Biochemist: The target is a START-like domain-containing protein from Bacteroidales, possibly just one domain of it, and the binder is a 63-residue minibinder.

Target sequence: MTKEKFHIEYDMRNTPVAMLWSYISTAYGLKEWFADNARQTGKEVVLDWNGVEQTVQIVAIRTDKFVRYHWAEENDKSYFELRISQSELTDGTMLTVTDFAEPDDVEEAKDLWNYQIETLQRILGCV

Starting binder: DSDDFDGFLDAEDEEREAALLAEARKILPSRELGKLERYAAYKGPKGAIEIIQRFIAKYKRRQ

Modelled complex:
Amino acid sequence: MTKEKFHIEYDMRNTPVAMLWSYISTAYGLKEWFADNARQTGKEVVLDWNGVEQTVQIVAIRTDKFVRYHWAEENDKSYFELRISQSELTDGTMLTVTDFAEPDDVEEAKDLWNYQIETLQRILGCV
Amino acid sequence: DSDDFDGFLDAEDEEREAALLAEARKILPSRELGKLERYAAYKGPKGAIEIIQRFIAKYKRRQ
Repeated sequence: MTKEKFHIEYDMRNTPVAMLWSYISTAYGLKEWFADNARQTGKEVVLDWNGVEQTVQIVAIRTDKFVRYHWAEENDKSYFELRISQSELTDGTMLTVTDFAEPDDVEEAKDLWNYQIETLQRILGCV
Repeated sequence: DSDDFDGFLDAEDEEREAALLAEARKILPSRELGKLERYAAYKGPKGAIEIIQRFIAKYKRRQ
């Protein structure tokens, strides 16, 4: 079962980098847009959707730049990554999502990212 | 757009979604159930039904 790697770029407009960073790199931030609930112990974050817990592990992190998460139940090297950068066109803040999904799941995974990032954008005032 | 018609269809779809999710919870391994819950979380009942059915069918093919 070979997973497909994909990228999605989102315009976060004039969101301060530190504010965006706090929402993507902490359980406190993630529970506002990514999951129904989240709690962190060390490098592990336990996420909850509809009563079903799933654990991610922080496997790479650079403050104000990016964080990579690995689903603890996956037996491969796949991850998802949330990366902050500056837009060359607007000087605004950009968020790039990198993820892996089985081919049959890629469309659903992209739809979920769009929905979740739209929620984050509303929280941050990017509308 | 009729509230009665939409409400009736939503209630039937909600019941079907719940039944399918109960079946999925019985047979899917934790990793697949977690993925299903994430993908279905933001969808209405009809969209959720389609995803749940796909996950169940995929798992049964692999048996």

What does the site look like?

Structural biologist: On one side, target strands and loops present W49, N50, V52, Q54, W71, E73 and E74. On the other are the acidic E102, D104, D105, E108 and D111, with L112 and Y115 nearby. The binder faces them mainly with its second and third helices and the loop between. Every structure and outcome here is a model's prediction, plausible but unmeasured.

Biochemist: The first mutant has A41S and Y42H. Binder A41 grazes target W49, while loop residue Y42 rests against target D111, L112 and Y115. Is complex formation favoured or disfavoured?

Structural biologist: Favoured, by prediction, so this becomes the working design. H42 keeps L112 and Y115 and hydrogen-bonds to D111, while S41 only brushes the target. A small polar ring may suit this partly acidic patch, though neither substitution is isolated.

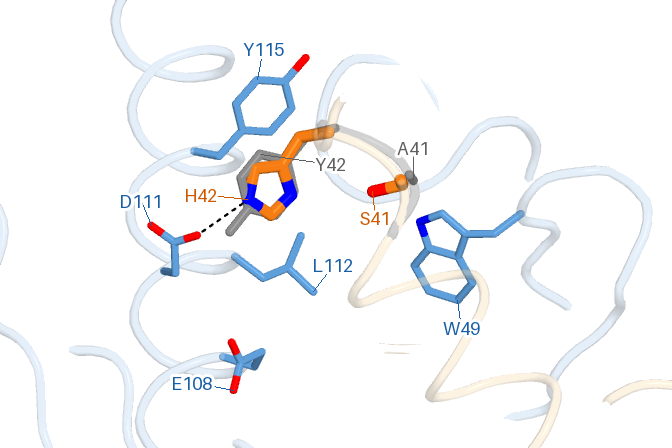
Y42H and A41S near target W49, D111, L112 and Y115, with old side chains gray, new ones orange and target residues blue. Here and below, any dashes link polar atoms that lie close in one sampled model; a bond that most other predictions lack is treated as absent in the text.

Biochemist: Next come L33A and H42I. Binder L33, in helix 2, leans on target V52, and H42 has the contacts you just described. Does the binder bind better?

Structural biologist: No, it is predicted to bind worse. A33 loses V52. I42 keeps L112 and Y115 and reaches target Q116, but cannot hydrogen-bond to D111. Either loss could matter.

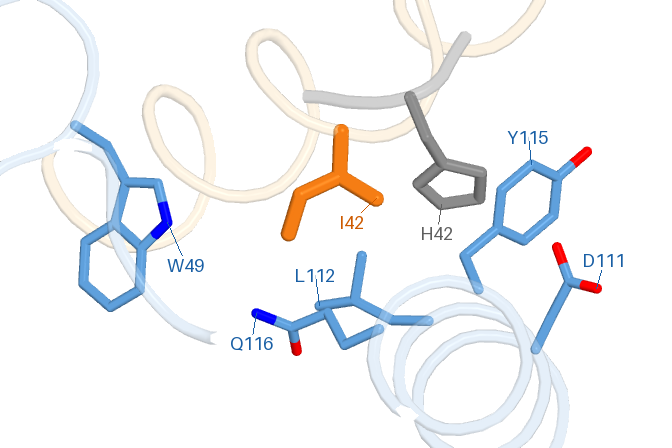
H42I beside target D111, L112, Y115 and Q116.

Biochemist: In helix 2, R38 lies against target F34, W49, W71 and L112 and hydrogen-bonds to Q116. In helix 3, R62 pairs with target E102. Would the R38F, R62H mutant bind weaker or stronger?

Structural biologist: Much weaker, the model suggests. F38 keeps the hydrophobic neighbours but loses the hydrogen bond, and H62 loses the salt bridge. Arginine can stack on aromatic rings while donating hydrogen bonds, and phenylalanine may replace only half of that job.

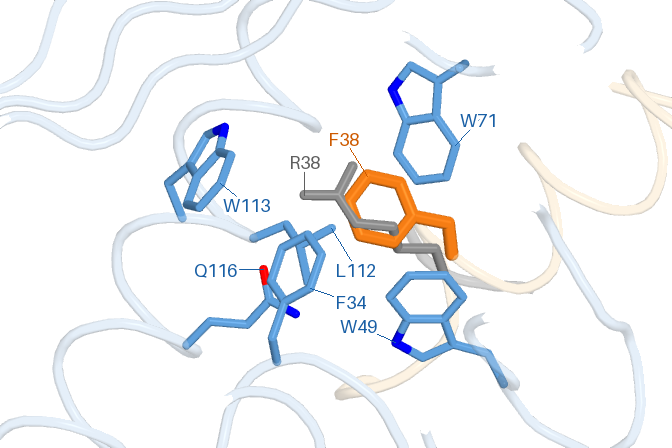
R38F among target F34, W49, W71, L112 and Q116.

Biochemist: Now E17K and K26R in helix 1, with G34A and A40Y in helix 2. Of the old residues, only G34 reaches the target, skimming V52 and Q54. Are these beneficial for engagement?

Structural biologist: Yes, in the prediction, and all are carried forward. A34 nestles against target Q54 and hydrogen-bonds to it through the backbone, and binder R38 also bonds to Q54. Y40 brushes target N50, while K17 and R26 make no lasting contact. Alanine may steady the helix, and added positive charge may suit an acidic target, but the credit cannot be divided.

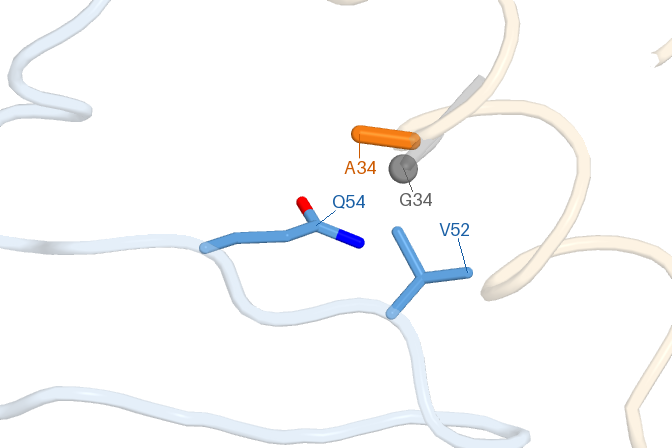
G34A next to target V52 and Q54.

Biochemist: Binder S30, in helix 2, just reaches target E73, and A34 sits on Q54. Is the S30G, A34S mutant worse at binding than the working design?

Structural biologist: Yes, worse as modelled. G30 still grazes E73 and S34 still meets Q54, but the backbone hydrogen bond from position 34 goes. Both substitutions lower helix propensity, which may loosen this stretch.

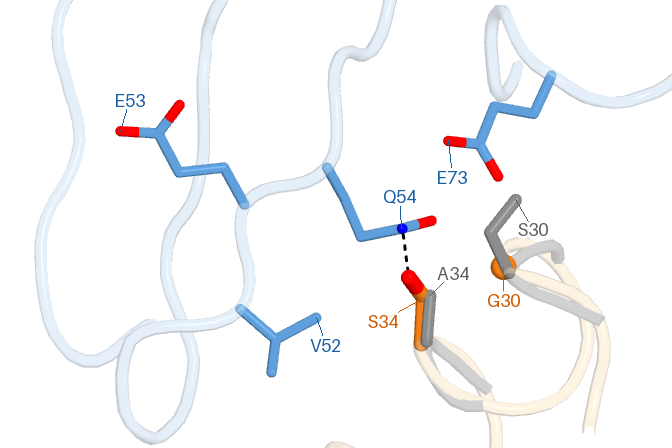
A34S and S30G near target V52, E53, Q54 and E73.

Biochemist: Binder F5, in an early loop, has no stable target contact, and F55 in helix 3 skims target D105. What is the expected effect of F5D with F55Q?

Structural biologist: Essentially none is expected, so the working design stays. D5 remains uninvolved. Q55 hydrogen-bonds to target D105 and E108, but binder Y39 loses target L112. New hydrogen bonds may gain little when they merely replace bonds to water.

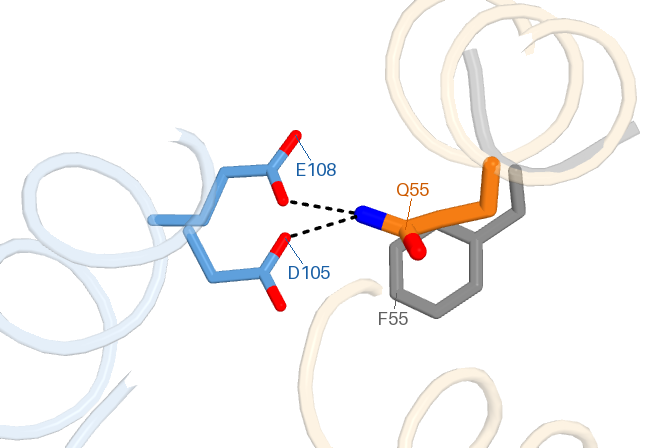
F55Q with target D105 and E108.

Biochemist: Take A34M, E37L, Y40K and K58R. A34 contacts target Q54, E37 hydrogen-bonds to N50 and touches V52, and Y40 brushes N50. K58, in helix 3, pairs with target E102, D104 and D105. Is formation of the complex favoured?

Structural biologist: It is computed to be strongly disfavoured, and the binder sits differently. M34 and L37 both reach target W49, but the hydrogen bonds at both positions disappear. K40 grazes target D36, and R58 pairs with D105 and E108. Greasy contact seems a poor substitute for those hydrogen bonds, though no single substitution can be blamed.

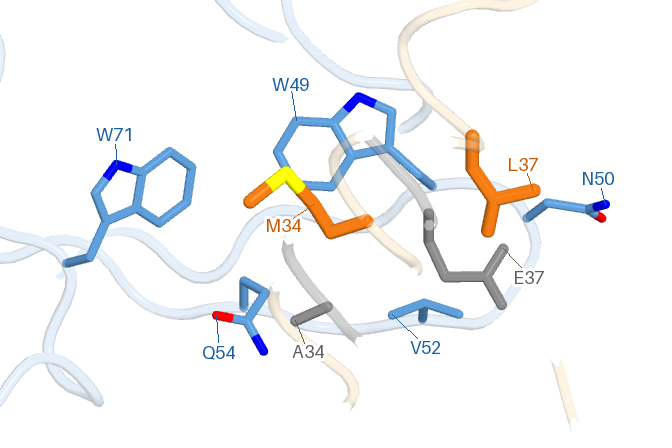
E37L and A34M by target W49, N50, V52, Q54 and W71.

Biochemist: In the binder's loop, H42 rests on target L112 and Y115, and K43 forms salt bridges with target E108 and D111. Does H42L with K43N bind better?

Structural biologist: No, far worse, by prediction. The binder moves, L42 retains only Y115, and N43 finds no regular partner. The lysine's charge may help hold this loop against the acidic helix.

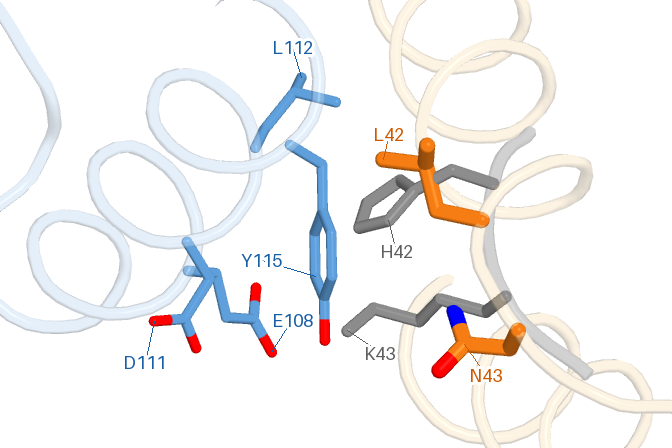
H42L and K43N beside target E108, D111, L112 and Y115.

Biochemist: K43N again gives up the lysine facing E108 and D111, now with I51R. Binder I51, in helix 3, lies against target E108. Weaker or stronger?

Structural biologist: Most likely much weaker, says the model. In an altered placement, N43 touches target Y115 and hydrogen-bonds to T119, while R51 only skims E108, D111 and Y115. An arginine near acids evidently need not form a salt bridge.

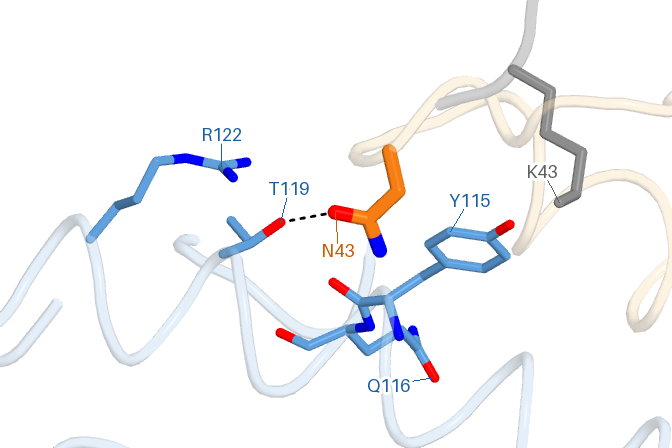
K43N near target Y115, Q116, T119 and R122, with the old binder overlaid on the new pose.

Biochemist: What about K43S with K58R? The old lysines pair with target acids, K43 with E108 and D111, and K58 with E102, D104 and D105. Is that beneficial?

Structural biologist: No, it is predicted to be detrimental. The binder repositions, putting S43 against target W33 and A35, while R58 pairs with D105 and E108. Each mutant lacking K43 loses its salt bridges and moves, which suggests an anchoring role, although each has a second substitution.

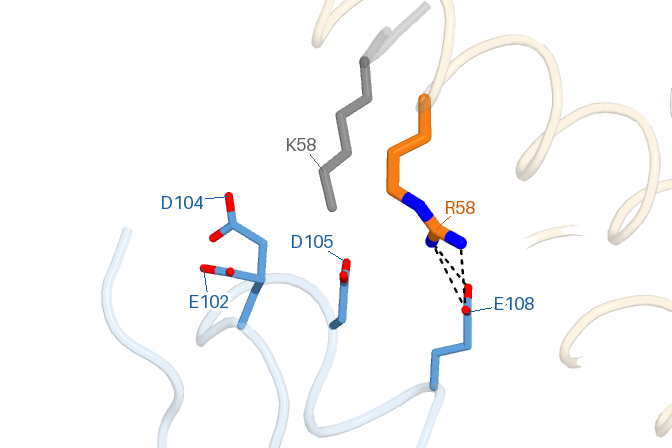
K58R among target E102, D104, D105 and E108.

Biochemist: Suppose K43 stays, and I51M accompanies K58R. I51 touches target E108, and K58 has the same acidic partners. Is this mutant worse?

Structural biologist: Yes, modelled binding is worse. The binder again moves, M51 has no persistent contact, and R58 again trades E102 and D104 for E108. Keeping the charge apparently does not guarantee keeping the partners, though I51M may contribute.

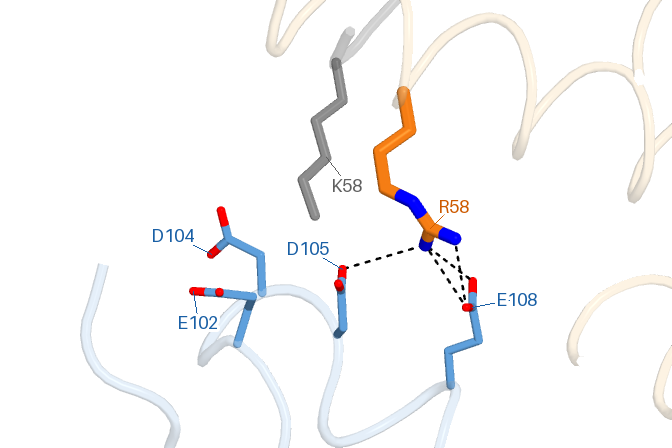
K58R with target E102, D104, D105 and E108.

Biochemist: Binder R38 now lies against target W49, Q54 and W71 and hydrogen-bonds to Q54, while S41 brushes W49, N50 and L112. What should I expect from R38M with S41F?

Structural biologist: Expect greatly diminished binding. The binder is displaced, M38 touches target W49, L112 and Q116, and F41 makes no lasting contact. Methionine offers length without arginine's hydrogen bonding, and phenylalanine may be too bulky at 41.

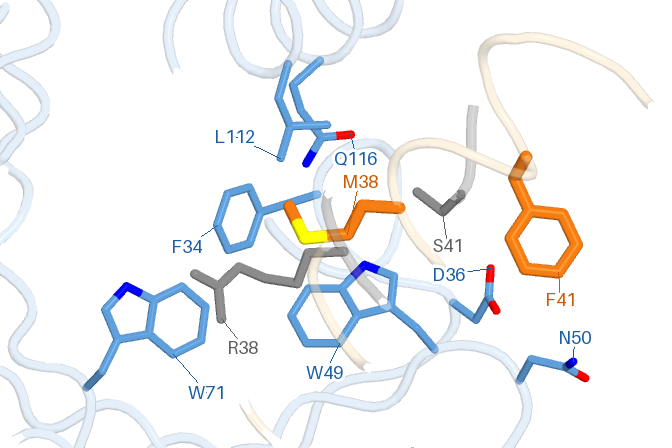
R38M and S41F near target W49, N50, W71, L112 and Q116.

Biochemist: R31, in helix 2, rests against target E73 and E74, and H42 against L112 and Y115. Do R31V and H42N favour or disfavour the complex?

Structural biologist: They disfavour it in the prediction. V31 keeps only E73, and N42 only Y115. The shorter side chains seem to cover less of the target, and valine also removes a positive charge beside acids.

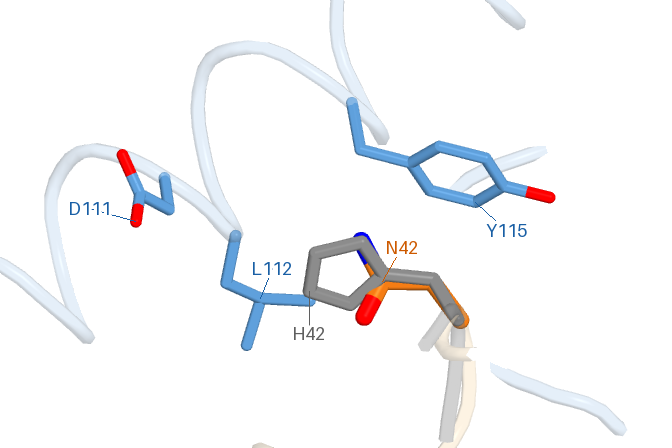
H42N by target D111, L112 and Y115.

Biochemist: Binder A11, in helix 1, has no regular target contact, and S30 grazes target E73. Does the binder do better with A11P and S30R?

Structural biologist: Yes, predicted binding is better, and this becomes the working design. R30 lies along target E73, forms a salt bridge with it and hydrogen-bonds to the backbone of E53. P11 stays off the interface, so arginine's reach and charge are the likelier explanation, though untested alone.

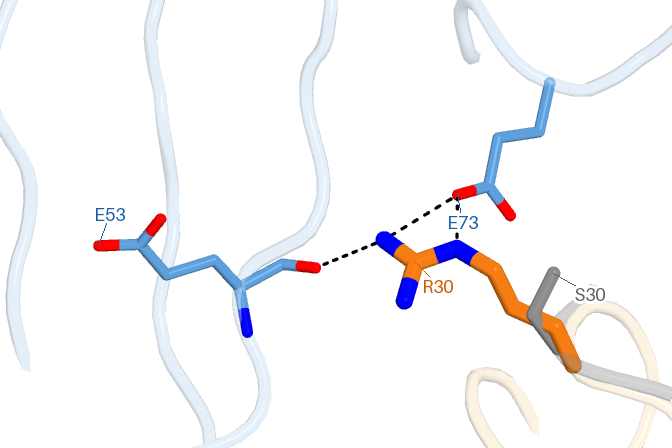
S30R with target E53 and E73.

Biochemist: Next are D10T and I51L. Binder D10 sits in a loop without a stable target contact, and I51 lies against target E108. Would binding be weaker or stronger?

Structural biologist: Far weaker, according to the model. Neither T10 nor L51 holds on to the target, and the binder settles differently. Isoleucine's branched shape may matter, since arginine and methionine also lose close contact with E108. The contacts alone do not explain so large a drop.

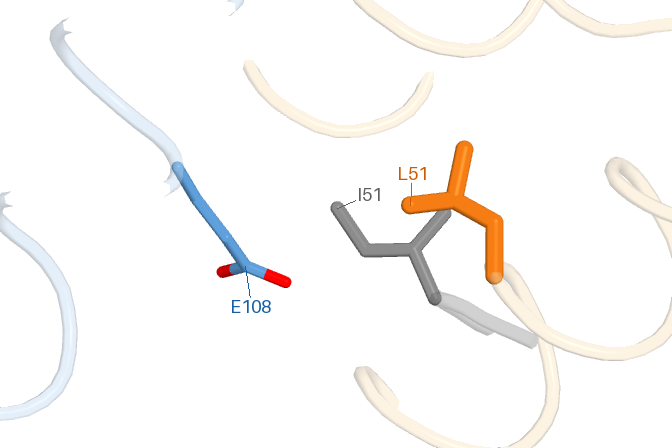
I51L next to target E108.

Biochemist: Consider R38Y with Y39W. R38 contacts target W49, Q54 and W71, and its helix 2 neighbour Y39 lies across target D105, E108, A109 and L112. Is the pair beneficial?

Structural biologist: No, it is computed to be highly detrimental. With the binder rearranged, Y38 hydrogen-bonds to the backbone of target W33 and spreads over F34, A35, D36, W49, Y115 and Q116. W39 slides to D111, L112 and Y115. The bulky rings touch plenty, but probably cannot fit the original arrangement.

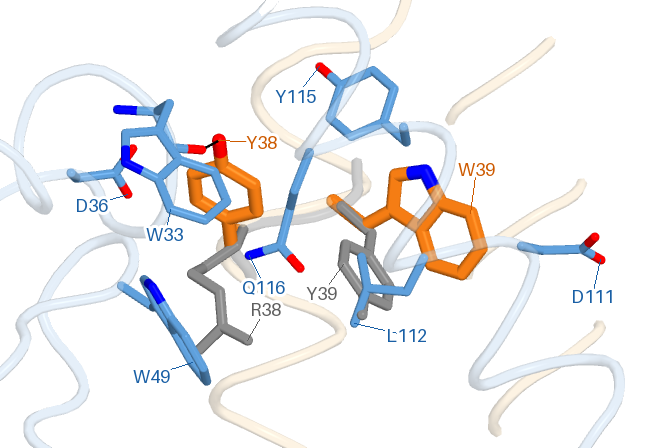
R38Y and Y39W near target W33, D36, W49, L112 and Y115, with the old binder overlaid on the new pose.

Biochemist: Now R30A, A34G, E37L and S41A. R30 holds target E53 and E73, A34 meets Q54, E37 bonds to N50 and touches V52, and S41 brushes W49 and N50. Is this worse than the working design?

Structural biologist: Yes, far worse as predicted. A30 and A41 lose touch with the target, and G34 keeps only its backbone bond to Q54. L37 touches W49, N50 and V52 without hydrogen bonding. The lost polar links at 30 and 37 are plausible causes.

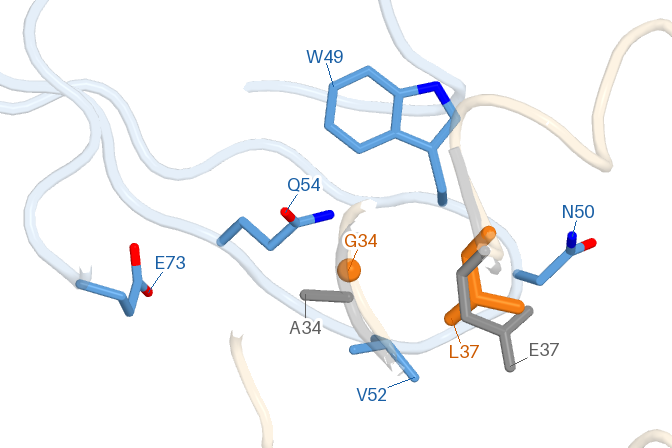
E37L and A34G near target W49, N50, V52, Q54 and E73.

Biochemist: Another mutant has E37R, R38K, Y39F and K58Y. E37 and R38 bond to target N50 and Q54, Y39 covers the target helix from D105 to L112, and K58 pairs with E102 and D105. What effect is expected?

Structural biologist: Binding is expected to fall sharply. The model cannot place this binder reliably, so there are no new contacts to interpret. Altering several central residues together may simply remove too much.

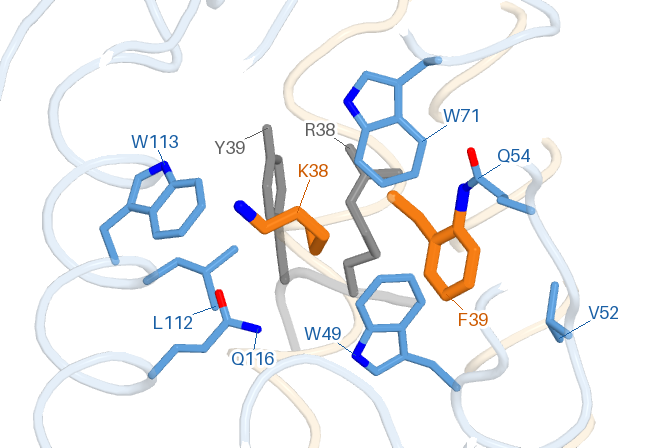
R38K and Y39F with target W49, Q54, W71 and L112.

Biochemist: And A34G with E37L alone? A34 sits on target Q54, and E37 bonds to N50 and touches V52. Is complex formation favoured or disfavoured?

Structural biologist: Strongly disfavoured, in the model. The binder moves, G34 only grazes Q54, and binder R38 loses its bond to Q54. L37 again touches W49, N50 and V52 without hydrogen bonds. So this pair suffices for a large loss even with R30 present. Every mutant with L37 fares much worse, which points to E37 without isolating it.

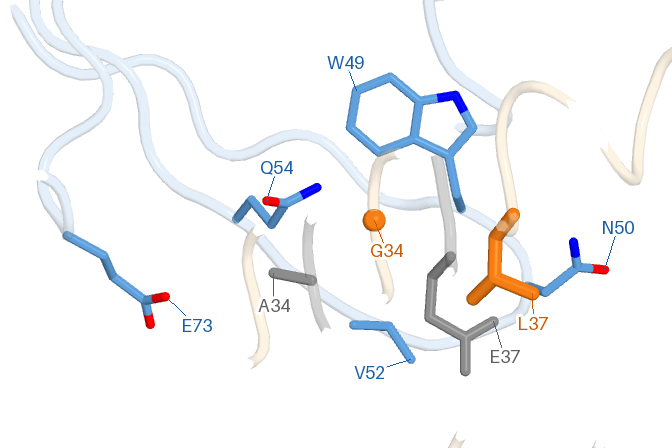
E37L and A34G beside target W49, N50, V52, Q54 and E73.

Biochemist: Which design is best overall?

Structural biologist: The one carrying A11P, E17K, K26R, S30R, G34A, A40Y, A41S and Y42H. It is predicted to bind far better than the start, with a confidently modelled interface.

Final binder: DSDDFDGFLDPEDEERKAALLAEARRILPRRELAKLERYYSHKGPKGAIEIIQRFIAKYKRRQ

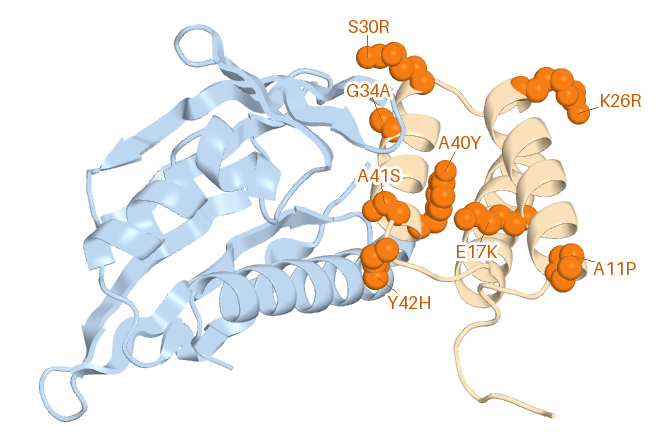
The whole final complex, with the target pale blue, the binder pale orange and side chains that differ from the start as orange spheres.

Biochemist: What does this target want from a binder?

Structural biologist: The predictions favour positive charges that reach its acids: binder R30 and R31 at target E73 and E74, K35 and K58 at E102 and D105, K43 at E108 and D111, and R54 at E108. Along the target's strands, they favour a small, helix-forming A34 against Q54, a hydrogen-bonding E37 at N50, and R38 lying against W49 and W71 while bonding to Q54. On the target's helix, they favour Y39 and the branched I51 for close fit, with the polar ring of H42 meeting D111, L112 and Y115.

They argue against hydrophobic replacements at binder positions 37, 38 and 42, and against removing the charge at 43. Even conservative swaps at 51 and 58 warrant caution. These are inferences from combined substitutions, but added bulk or extra contacts repeatedly fail to make up for lost polar partners and a displaced binder.